# Antibody variants against a HypC/HybG/HupF family hydrogenase formation chaperone

A tryptophan, set in a short turn between two strands, is the landmark of the site considered here on a HypC/HybG/HupF family hydrogenase formation chaperone. The binder is an antibody Fv, with residues numbered sequentially along each chain. All structures and changes in binding described here are predictions, and none has been measured.

Target sequence: MCLAFPARLVELGPDGHEGVVELWGVKRKVSLALVDKSKLIPGRTYVVVHAGFAISILDEEEAKRTLELLDEVLAEARSA

Starting design: VH: QVQLQQSGAELVKPGASVKLSCKASGYNIKTGTMNWVRQRPEQGLEWIGWIQSFFGETQYNEKFKGKATLTTDTSSSTAYMQLSRLTSEDSAVYFCARLNEVDDREYWGQGTLVTVSA VL: DIVMTQSPATLSVTPGDRVSLSCRASQSIGQLLHWYQQKSHESPRLLIKYASQLESGIPSRFSGSGSGSDFTLSINSVEPEDVGVYYCQNYYSTPYTFGAGTKLELK

Structure prediction before any mutation:
């Protein structure tokens, strides 16, 4: 199953078309071709990642809410 | 409240193995990365490695491959580090640490002293 | 492995001083640099993440700057409680190596 997940942008590539994102300590390269690069701040900006692409930019509140929901879902799966 | 509680001090003989624990409370151990750090007496910090349960990944400092083995038990919310073939060079305090991405804070355990003595 | 070189090794200060601690990486690491404080008999505490982002709960007198291979931790007015050892950490690639530390002490 190919799911979208939130991740923090931690580095921009030299030409700005690629970047590195991180979720729970795991870094991944992603394409930034589908997002407004002028809104990307390494170390602060969260994006939604799907199929190797950043597909949208989350503001701080959206990112926090998304991470909370994901954590709750996985906590329930752990208990069951 | 997020807490990392580490197991108590160990006094062991050279050649032995020891398994240190780091119990997480107040968060889901599956959603974070547990890092382990060594601090030998009067010295700085050395990164040992990390383990992440959700993605099934580990990374080790090459210096500690064969020495340290990281595991987790998600049902007990506990991370473990086994240290093998101990020598006096392994005498140190060992810390566990993790970032909680929901509150964007990093938490550290209190450290476990391991003393290797003939 | 990425070597992190910190200077000075020890810094003696008077409360109220503005101080700067240096960290240099053996290669470019972008902004993937963390700063830690360790007080005597305590666990390390994250102060600054990603070179310049203040960790929640850390006093605003702490700040970080730099990118690439040269980084600075600044304390704009040292308090007595700031005594301890300060470490920088490469967060660019494993192993996530630390510098040897700068010991901050009061005169």
């Amino acid at each position: 199953m190919c799911l979208a997940f939130p991740a923090r942008l931690v580095e921009l590539g030299p030409d700005g078309h690629e970047g590195v994102v991180e979720l729970w300590g795991v870094k991944r390269k992603v394409s930034l071709a589908l997002v407004d690069k002028s809104k990307l701040i390494p170390g602060r900006t969260y994006v939604v990642v799907h199929a190797g692409f950043a597909i949208s930019i989350l503001d701080e509140e959206e990112a926090k809410r998304t991470l909370e929901l994901l954590d709750e879902v996985l906590a329930e799966a752990r208990s069951a | 409240q997020v807490q990392l509680q580490q197991s108590g001090a160990e006094l062991v003989k050279p050649g032995a193995s020891v398994k240190l624990s780091c119990k997480a409370s107040g968060y889901n151990i599956k959603t974070g990365t547990m890092n382990w750090v060594r601090q030998r007496p009067e010295q700085g910090l050395e990164w040992i490695g990390w383990i992440q349960s959700f993605f099934g990944e580990t990374q080790y400092n090459e210096k500690f491959k064969g020495k340290a083995t990281l595991t987790t038990d998600t049902s007990s919310s506990t991370a473990y580090m086994q240290l093998s073939r101990l020598t006096s060079e392994d005498s140190a305090v060992y810390f566990c640490a993790r970032l909680n991405e929901v509150d964007d804070r990093e938490y550290w355990g209190q450290g476990t002293l391991v003393t290797v003595s003939a | 492995d990425i070597v992190m070189t910190q200077s000075p090794a020890t810094l003696s200060v008077t409360p109220g001083d503005r101080v700067s601690l240096s960290c240099r990486a053996s290669q470019s690491i972008g902004q993937l640099l963390h700063w830690y404080q360790q007080k005597s008999h305590e666990s390390p505490r994250l102060l600054i993440k990603y070179a310049s982002q203040l960790e929640s709960g850390i006093p605003s007198r702490f700040s970080g700057s730099g990118s690439g291979s040269d980084f600075t931790l600044s304390i704009n007015s040292v308090e007595p409680e700031d005594v301890g050892v300060y470490y920088c950490q490469n967060y660019y690639s494993t192993p996530y190596t630390f510098g040897a530390g700068t010991k901050l002490e009061l005169k």

In the starting model, the heavy chain surrounds that tryptophan, Trp24, and reaches a target helix bearing Leu67, Asp71 and Leu74. The light chain covers strands bearing Arg8, Val10, Glu22 and Lys27. Binder residues are labelled heavy or light throughout, and unlabelled residues belong to the target. Each mutant is built on, and compared with, the best design so far.

## 1. Light Q31P and light Y92D

Light Gln31 in CDR-L1 grazes Pro42, and light Tyr92 in CDR-L3 makes faint contact with Glu11 and Lys27. The pair of changes is predicted to be neutral and is not kept. The proline brushes Val10 and Pro42, while the aspartate brings a negative charge near Glu11. Both positions may be peripheral enough to tolerate this, although opposing effects could also cancel.

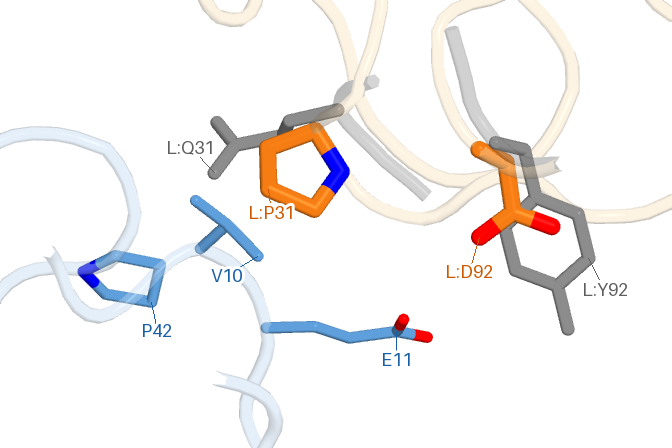
Light Q31P and Y92D near Val10, Glu11 and Pro42, with old side chains in gray, new ones in orange and target residues in blue. The close-ups each come from a single predicted structure, whose polar contacts are dashed; a bond that most other predictions lack is treated as absent in the text.

## 2. Heavy V102I and light L32H

Heavy Val102 in CDR-H3 rests against Leu67, Glu68 and Asp71 on the helix, and light Leu32 in CDR-L1 lies against Val10. This mutant is predicted to impair binding. It cannot be placed reliably on the target, so its contacts are unknown. Isoleucine may crowd the helix, or polar histidine may suit Val10 poorly, but the two effects cannot be separated.

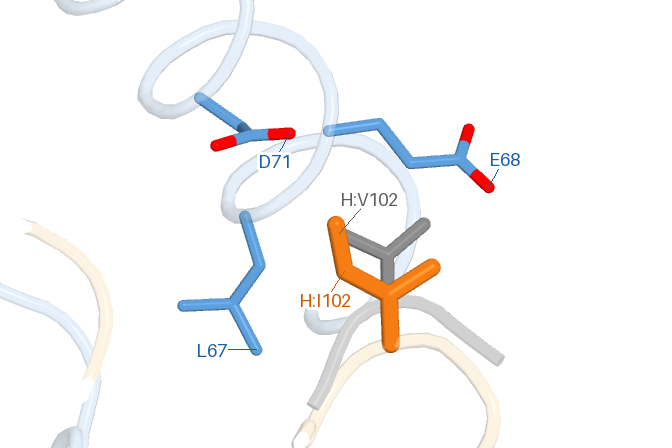
Heavy V102I with Leu67, Glu68 and Asp71.

## 3. Heavy F54V

The ring of heavy Phe54 in CDR-H2 contacts both Trp24 and Leu74. Its replacement makes no appreciable difference to predicted binding, and phenylalanine stays. Valine reaches Trp24 but not Leu74, while hydrogen bonds appear between heavy Asn28 and the Asp71 backbone and between light Tyr50 and Arg8. These may offset the smaller hydrophobic contact.

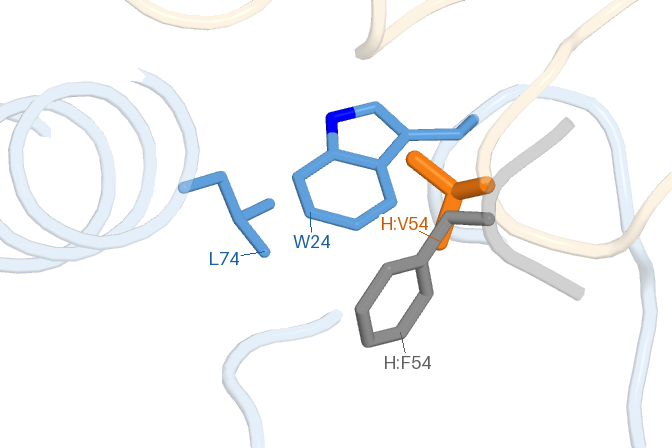
Heavy F54V with Trp24 and Leu74.

## 4. Heavy T31Y

Heavy Thr31 in CDR-H1 sits among Trp24, Asp71 and Leu74 and forms a hydrogen bond to Asp71. Tyrosine here is predicted to be deleterious. The mutant has no dependable binding geometry, but a plausible explanation is that the ring is too large for the space between the turn and the helix.

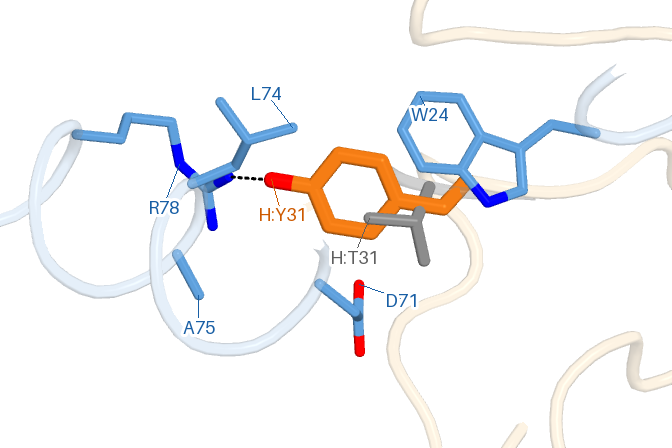
Heavy T31Y with Trp24, Asp71, Leu74, Ala75 and Arg78.

## 5. Heavy T33S

Heavy Thr33 in CDR-H1 makes only glancing contact with Trp24 and Gly25. Serine is predicted to stabilize the complex, and this mutant becomes the best design so far. The serine's own contacts are just as faint, but heavy Trp50 now lies against Gly25. Removing a methyl group may let the turn settle closer to the heavy chain.

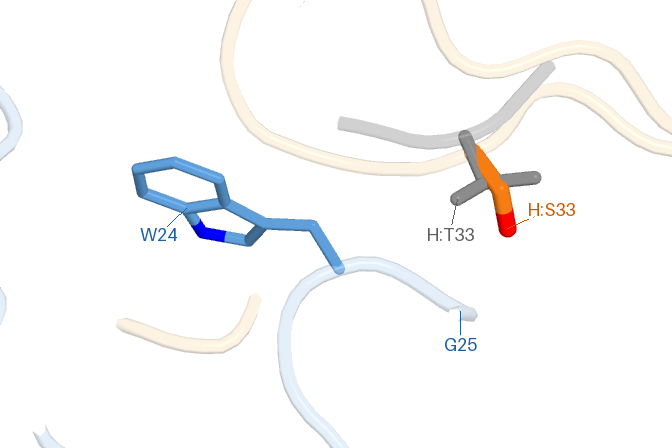
Heavy T33S with Trp24 and Gly25.

## 6. Heavy T31Y with heavy Ser33 present

In the new background, heavy Thr31 still touches Trp24 and Leu74 and hydrogen-bonds to Asp71. The change to tyrosine gives a large predicted loss. Heavy Tyr31 contacts Trp24 and Leu74, with hydrogen bonds from its backbone to Trp24 and from the residue to the Leu74 backbone. However, the Asp71 bond disappears, as does the contact of heavy Trp50 with Gly25. The new bonds apparently do not make up for displacing a small, well-fitted residue.

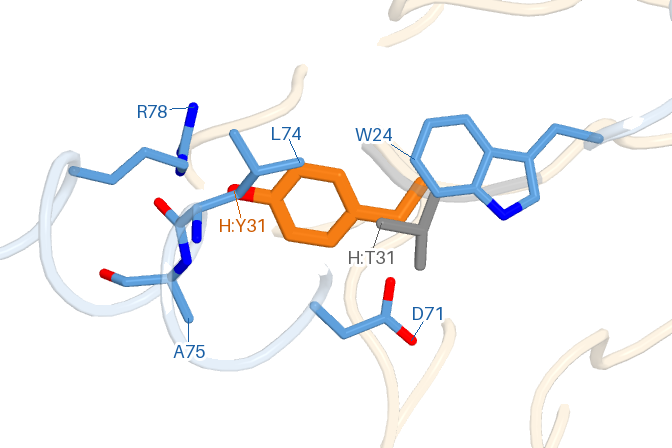
Heavy T31Y in the heavy Ser33 background, with Trp24, Asp71, Leu74, Ala75 and Arg78.

## 7. Heavy K30L

Heavy Lys30 in CDR-H1 only skims Arg78. Leucine is predicted to be neutral and is not adopted. It lightly touches Trp24 and Leu74. Elsewhere, heavy Ser33 gains a backbone hydrogen bond with Trp24 and light Tyr92 meets Glu11, while CDR-H2 loses contacts with Gly25, Val26 and Arg28. The gains and losses seem to balance.

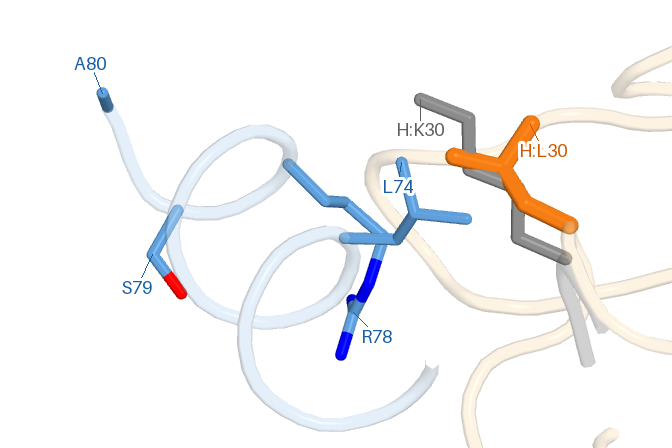
Heavy K30L with Leu74, Arg78, Ser79 and Ala80.

## 8. Heavy G32Y and heavy F55W

Heavy Gly32 in CDR-H1 lies at the edge of Trp24, and heavy Phe55 in CDR-H2 spreads over Leu23, Trp24, Val26 and Arg28. Together the changes are predicted to destabilize the complex severely. No reliable arrangement of the partners emerges. Both changes add bulk around the turn, so crowding is a reasonable guess, though neither can be blamed individually.

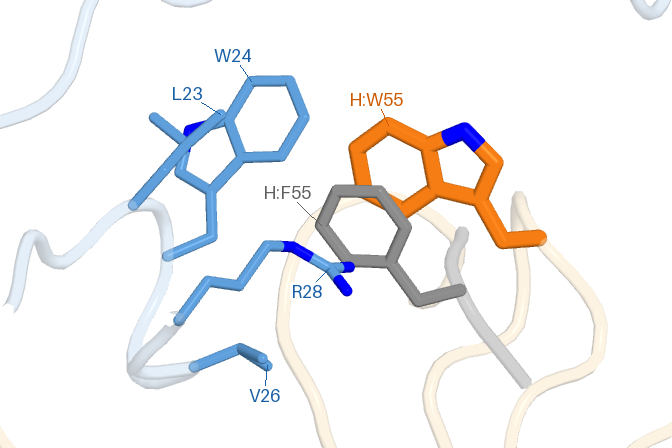
Heavy F55W with Leu23, Trp24, Val26 and Arg28.

## 9. Heavy E101R

Heavy Glu101 in CDR-H3 hydrogen-bonds to the Trp24 backbone and lies against Trp24 and Leu67. Reversing its charge is predicted to impair binding. Arginine forms no persistent contact with the target, and heavy Trp50 and heavy Phe55 lose some of their contacts around the turn. A long cationic side chain probably fits poorly in this largely hydrophobic spot.

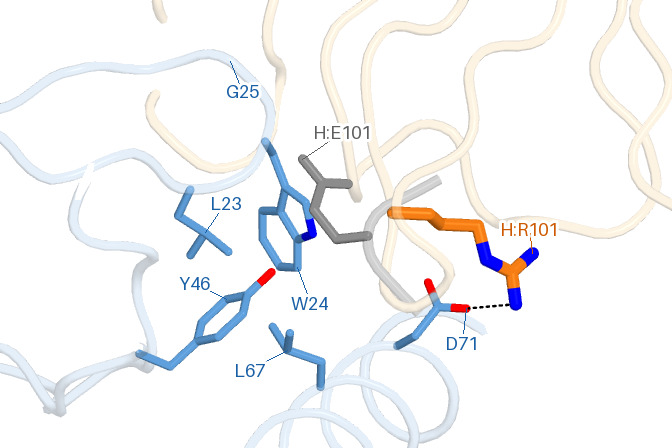
Heavy E101R with Leu23, Trp24, Gly25, Tyr46, Leu67 and Asp71.

## 10. Light L32F

Light Leu32 makes a hydrophobic contact with Val10. Phenylalanine is predicted to be strongly deleterious. The ring still meets Val10, so the local contact does not explain the result. Farther away, heavy Phe55 exchanges Trp24 and Arg28 for Phe5, and heavy Glu101 loses Leu67, which suggests that the larger residue disturbs how the whole Fv sits.

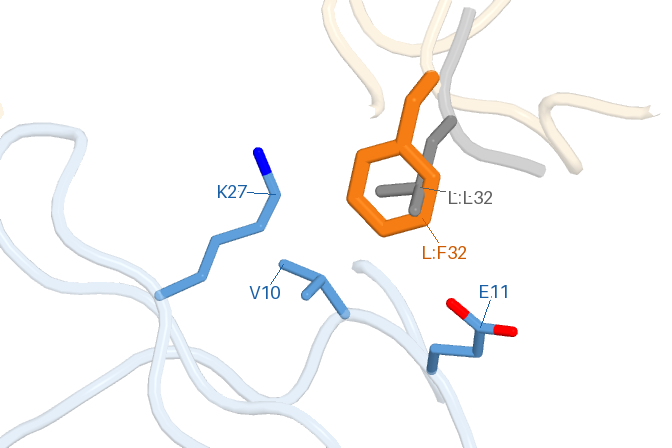
Light L32F with Val10, Glu11 and Lys27.

## 11. Heavy T31Y and heavy F54M

Heavy Thr31 and heavy Phe54 both touch Trp24 and Leu74, and the threonine also bonds to Asp71. A large predicted loss follows from changing both, and the position of the binder becomes uncertain. Flexible methionine evidently fails to rescue the tyrosine, which is already unfavorable alone. The methionine's own effect is unknown.

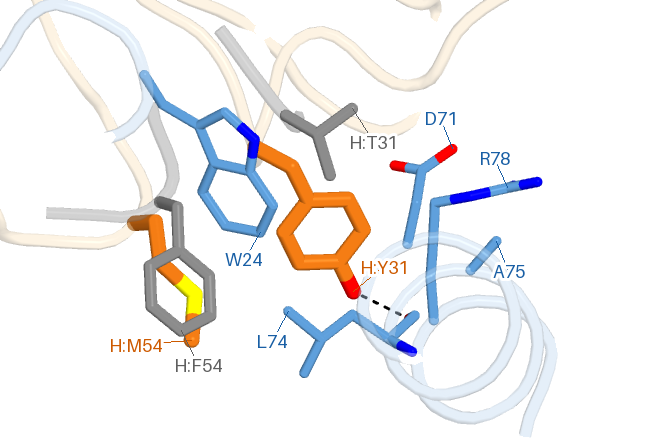
Heavy T31Y and F54M with Trp24, Asp71, Leu74, Ala75 and Arg78.

## 12. Heavy E101M and light Y92R

Heavy Glu101 contacts Trp24 and Leu67 and bonds to the Trp24 backbone, whereas light Tyr92 just reaches Glu11 and Lys27. The combination is predicted to improve binding, and both changes are carried forward.

Methionine gives up the hydrogen bond but nestles against Leu23, Trp24 and Leu67, and arginine forms a salt bridge with Glu11. Heavy Ser33 gains a backbone hydrogen bond with Trp24, although heavy Trp50 and heavy Phe55 lose some contacts. A nonpolar side chain among hydrophobic residues and a cation beside a carboxylate are both plausible contributors, but neither is tested alone.

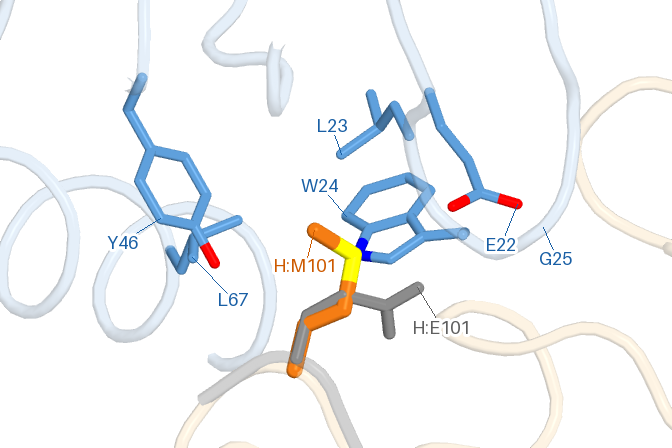
Heavy E101M with Glu22, Leu23, Trp24, Gly25, Tyr46 and Leu67.

## 13. Light Y50K

Light Tyr50 in CDR-L2 hydrogen-bonds to Arg8 and Glu22 and lies against Arg8, Val10 and Gly43. Lysine is predicted to destabilize the complex markedly. It loses these interactions and puts a positive charge near Arg8. The binder shifts, gaining contacts with Leu3, Phe5 and Gly25 but losing heavy-chain hydrogen bonds to Asp71 and Trp24 and the contact of heavy Met101 with Leu67. The tyrosine thus appears to help anchor the whole interface.

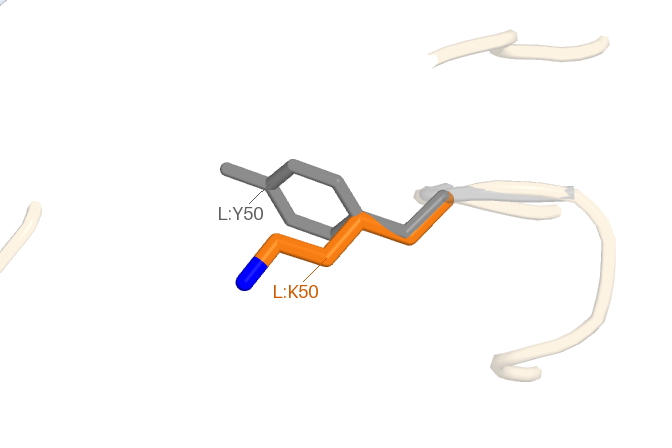
Light Y50K, with the previous binder superimposed on the new pose and no target residue near enough to be drawn.

## 14. Heavy N28R and heavy D104P

Heavy Asn28 in CDR-H1 is in loose contact with Asp71, Leu74 and Ala75, and heavy Asp104 in CDR-H3 forms a salt bridge with Arg8. This mutant is predicted to impair binding greatly. The arginine pairs with Asp71 and touches Ala75, and the backbone of heavy Thr31 gains a bond to Trp24, but the proline scarcely reaches Arg8. Losing the Arg8 salt bridge or constraining CDR-H3 may outweigh the new ion pair, though the arginine could itself be harmful.

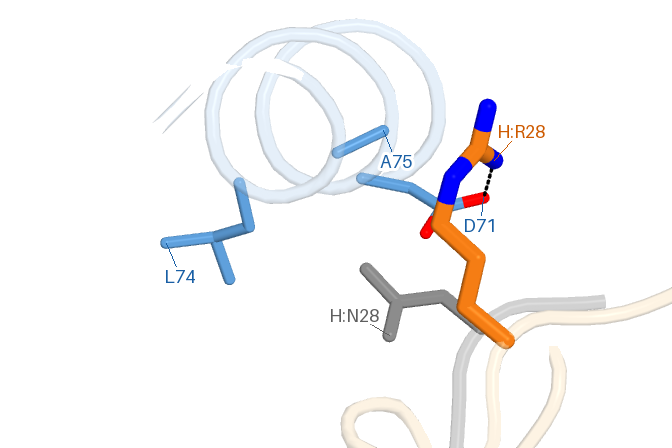
Heavy N28R with Asp71, Leu74 and Ala75.

## 15. Heavy F54R and light Y96I

Heavy Phe54 contacts Trp24 and Leu74, and light Tyr96 in CDR-L3 hydrogen-bonds to Lys27. The two changes are predicted to be highly deleterious, and no trustworthy model of the complex results. One introduces charge at a hydrophobic patch and the other removes a hydrogen-bonding hydroxyl, so either could be responsible.

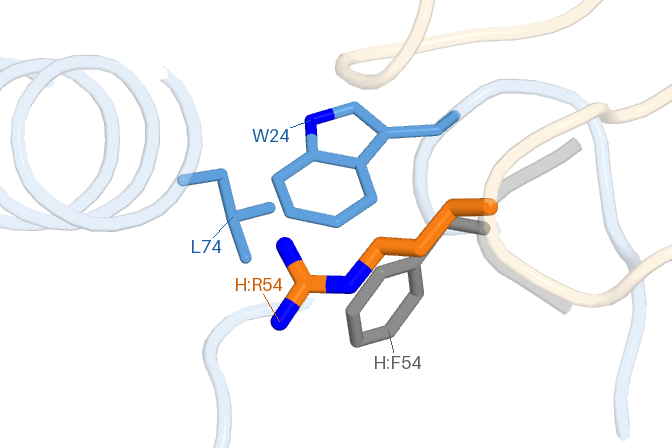
Heavy F54R with Trp24 and Leu74, the mutant superimposed on the earlier design's pose.

## 16. Heavy K30L and heavy T31H

Heavy Lys30 now brushes Trp24, Ala77 and Arg78, while heavy Thr31 touches Trp24 and bonds to Asp71. The outcome is a predicted loss. Leucine lies against Arg78, and histidine keeps the Asp71 bond while adding Leu74 and a backbone bond to Trp24. Heavy Glu57 also meets Val26, so the contacts do not account for the loss. Because K30L is neutral in an earlier background, suspicion falls on the ring at heavy position 31.

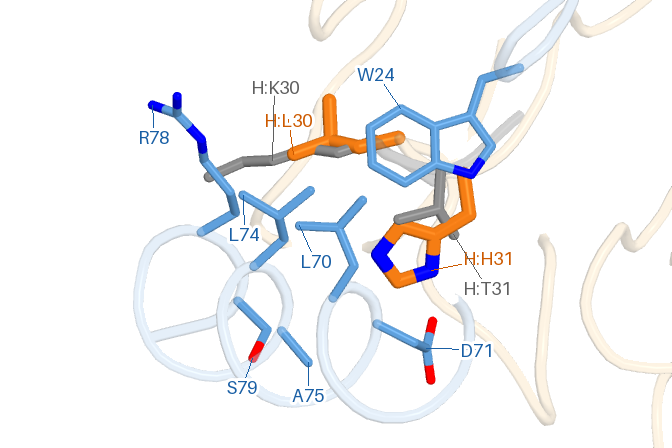
Heavy K30L and T31H with Trp24, Leu70, Asp71, Leu74, Ala75, Arg78 and Ser79.

## 17. Heavy Y27G

Heavy Tyr27 in CDR-H1 has no lasting contact with the target. Glycine is predicted to be beneficial and is kept. It makes no direct contact either, but the adjacent heavy Asn28 gains a hydrogen bond to the Asp71 backbone, and heavy Val102 gains contact with Asp71. The effect is probably indirect, with a more flexible CDR-H1 fitting better against the helix.

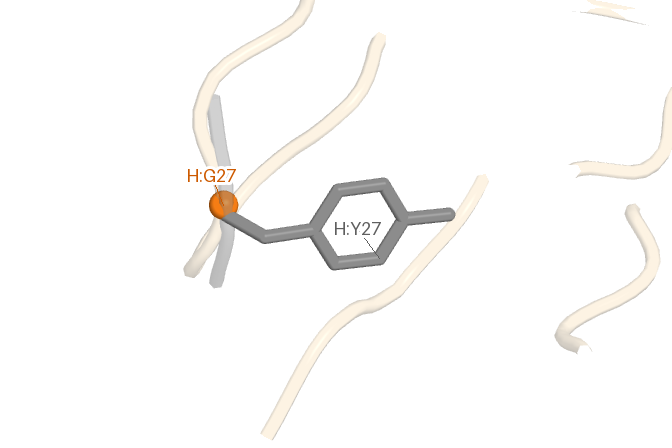
Heavy Y27G, with no target residue near enough to be drawn.

## The resulting design

Mutant 17 is the best design overall, carrying heavy Y27G, T33S and E101M and light Y92R. It shows a large predicted gain over the starting design, and its interface is modelled with confidence.

Final design: VH: QVQLQQSGAELVKPGASVKLSCKASGGNIKTGSMNWVRQRPEQGLEWIGWIQSFFGETQYNEKFKGKATLTTDTSSSTAYMQLSRLTSEDSAVYFCARLNMVDDREYWGQGTLVTVSA VL: DIVMTQSPATLSVTPGDRVSLSCRASQSIGQLLHWYQQKSHESPRLLIKYASQLESGIPSRFSGSGSGSDFTLSINSVEPEDVGVYYCQNYRSTPYTFGAGTKLELK

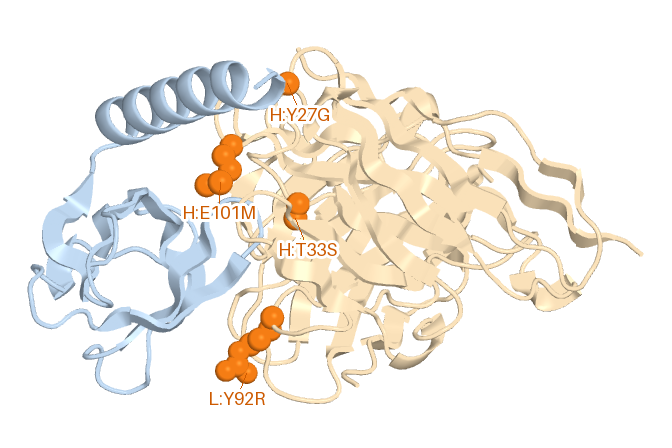
The final complex, with the target in pale blue, the binder in pale orange and side chains that differ from the start as orange spheres.

## What the predictions favor at this site

Around Trp24, the predictions favor a close-fitting, mostly nonpolar surface. Heavy Trp50, Gln52, Phe54 and Phe55 cover the turn and its neighbors, with valine tolerated at position 54. Heavy Met101, adopted together with light Arg92, reaches Leu23, Trp24, Tyr46 and Leu67. In CDR-H1, small residues are preferred: heavy Gly27, heavy Ser33, and heavy Thr31 with its hydrogen bond to Asp71. Heavy Asn28 and heavy Val102 complete the contact with the helix.

On the strands, the favored design matches polar and charged groups. Light Tyr50 and light Tyr91 bond to Glu22, and light Tyr96 bonds to Lys27. Salt bridges join heavy Asp104 to Arg8, heavy Glu57 to Arg28 and light Arg92 to Glu11, although their individual contributions are untested. Light Leu32 supplies a moderately sized hydrophobic partner for Val10.

The predictions argue against rings at heavy position 31 or light position 32, arginine at heavy position 101, and lysine in place of light Tyr50. Less certainly, they discourage added bulk around the Trp24 turn and proline in place of heavy Asp104. An extra hydrogen bond or salt bridge does not by itself ensure a predicted gain, especially when existing contacts are lost to make it.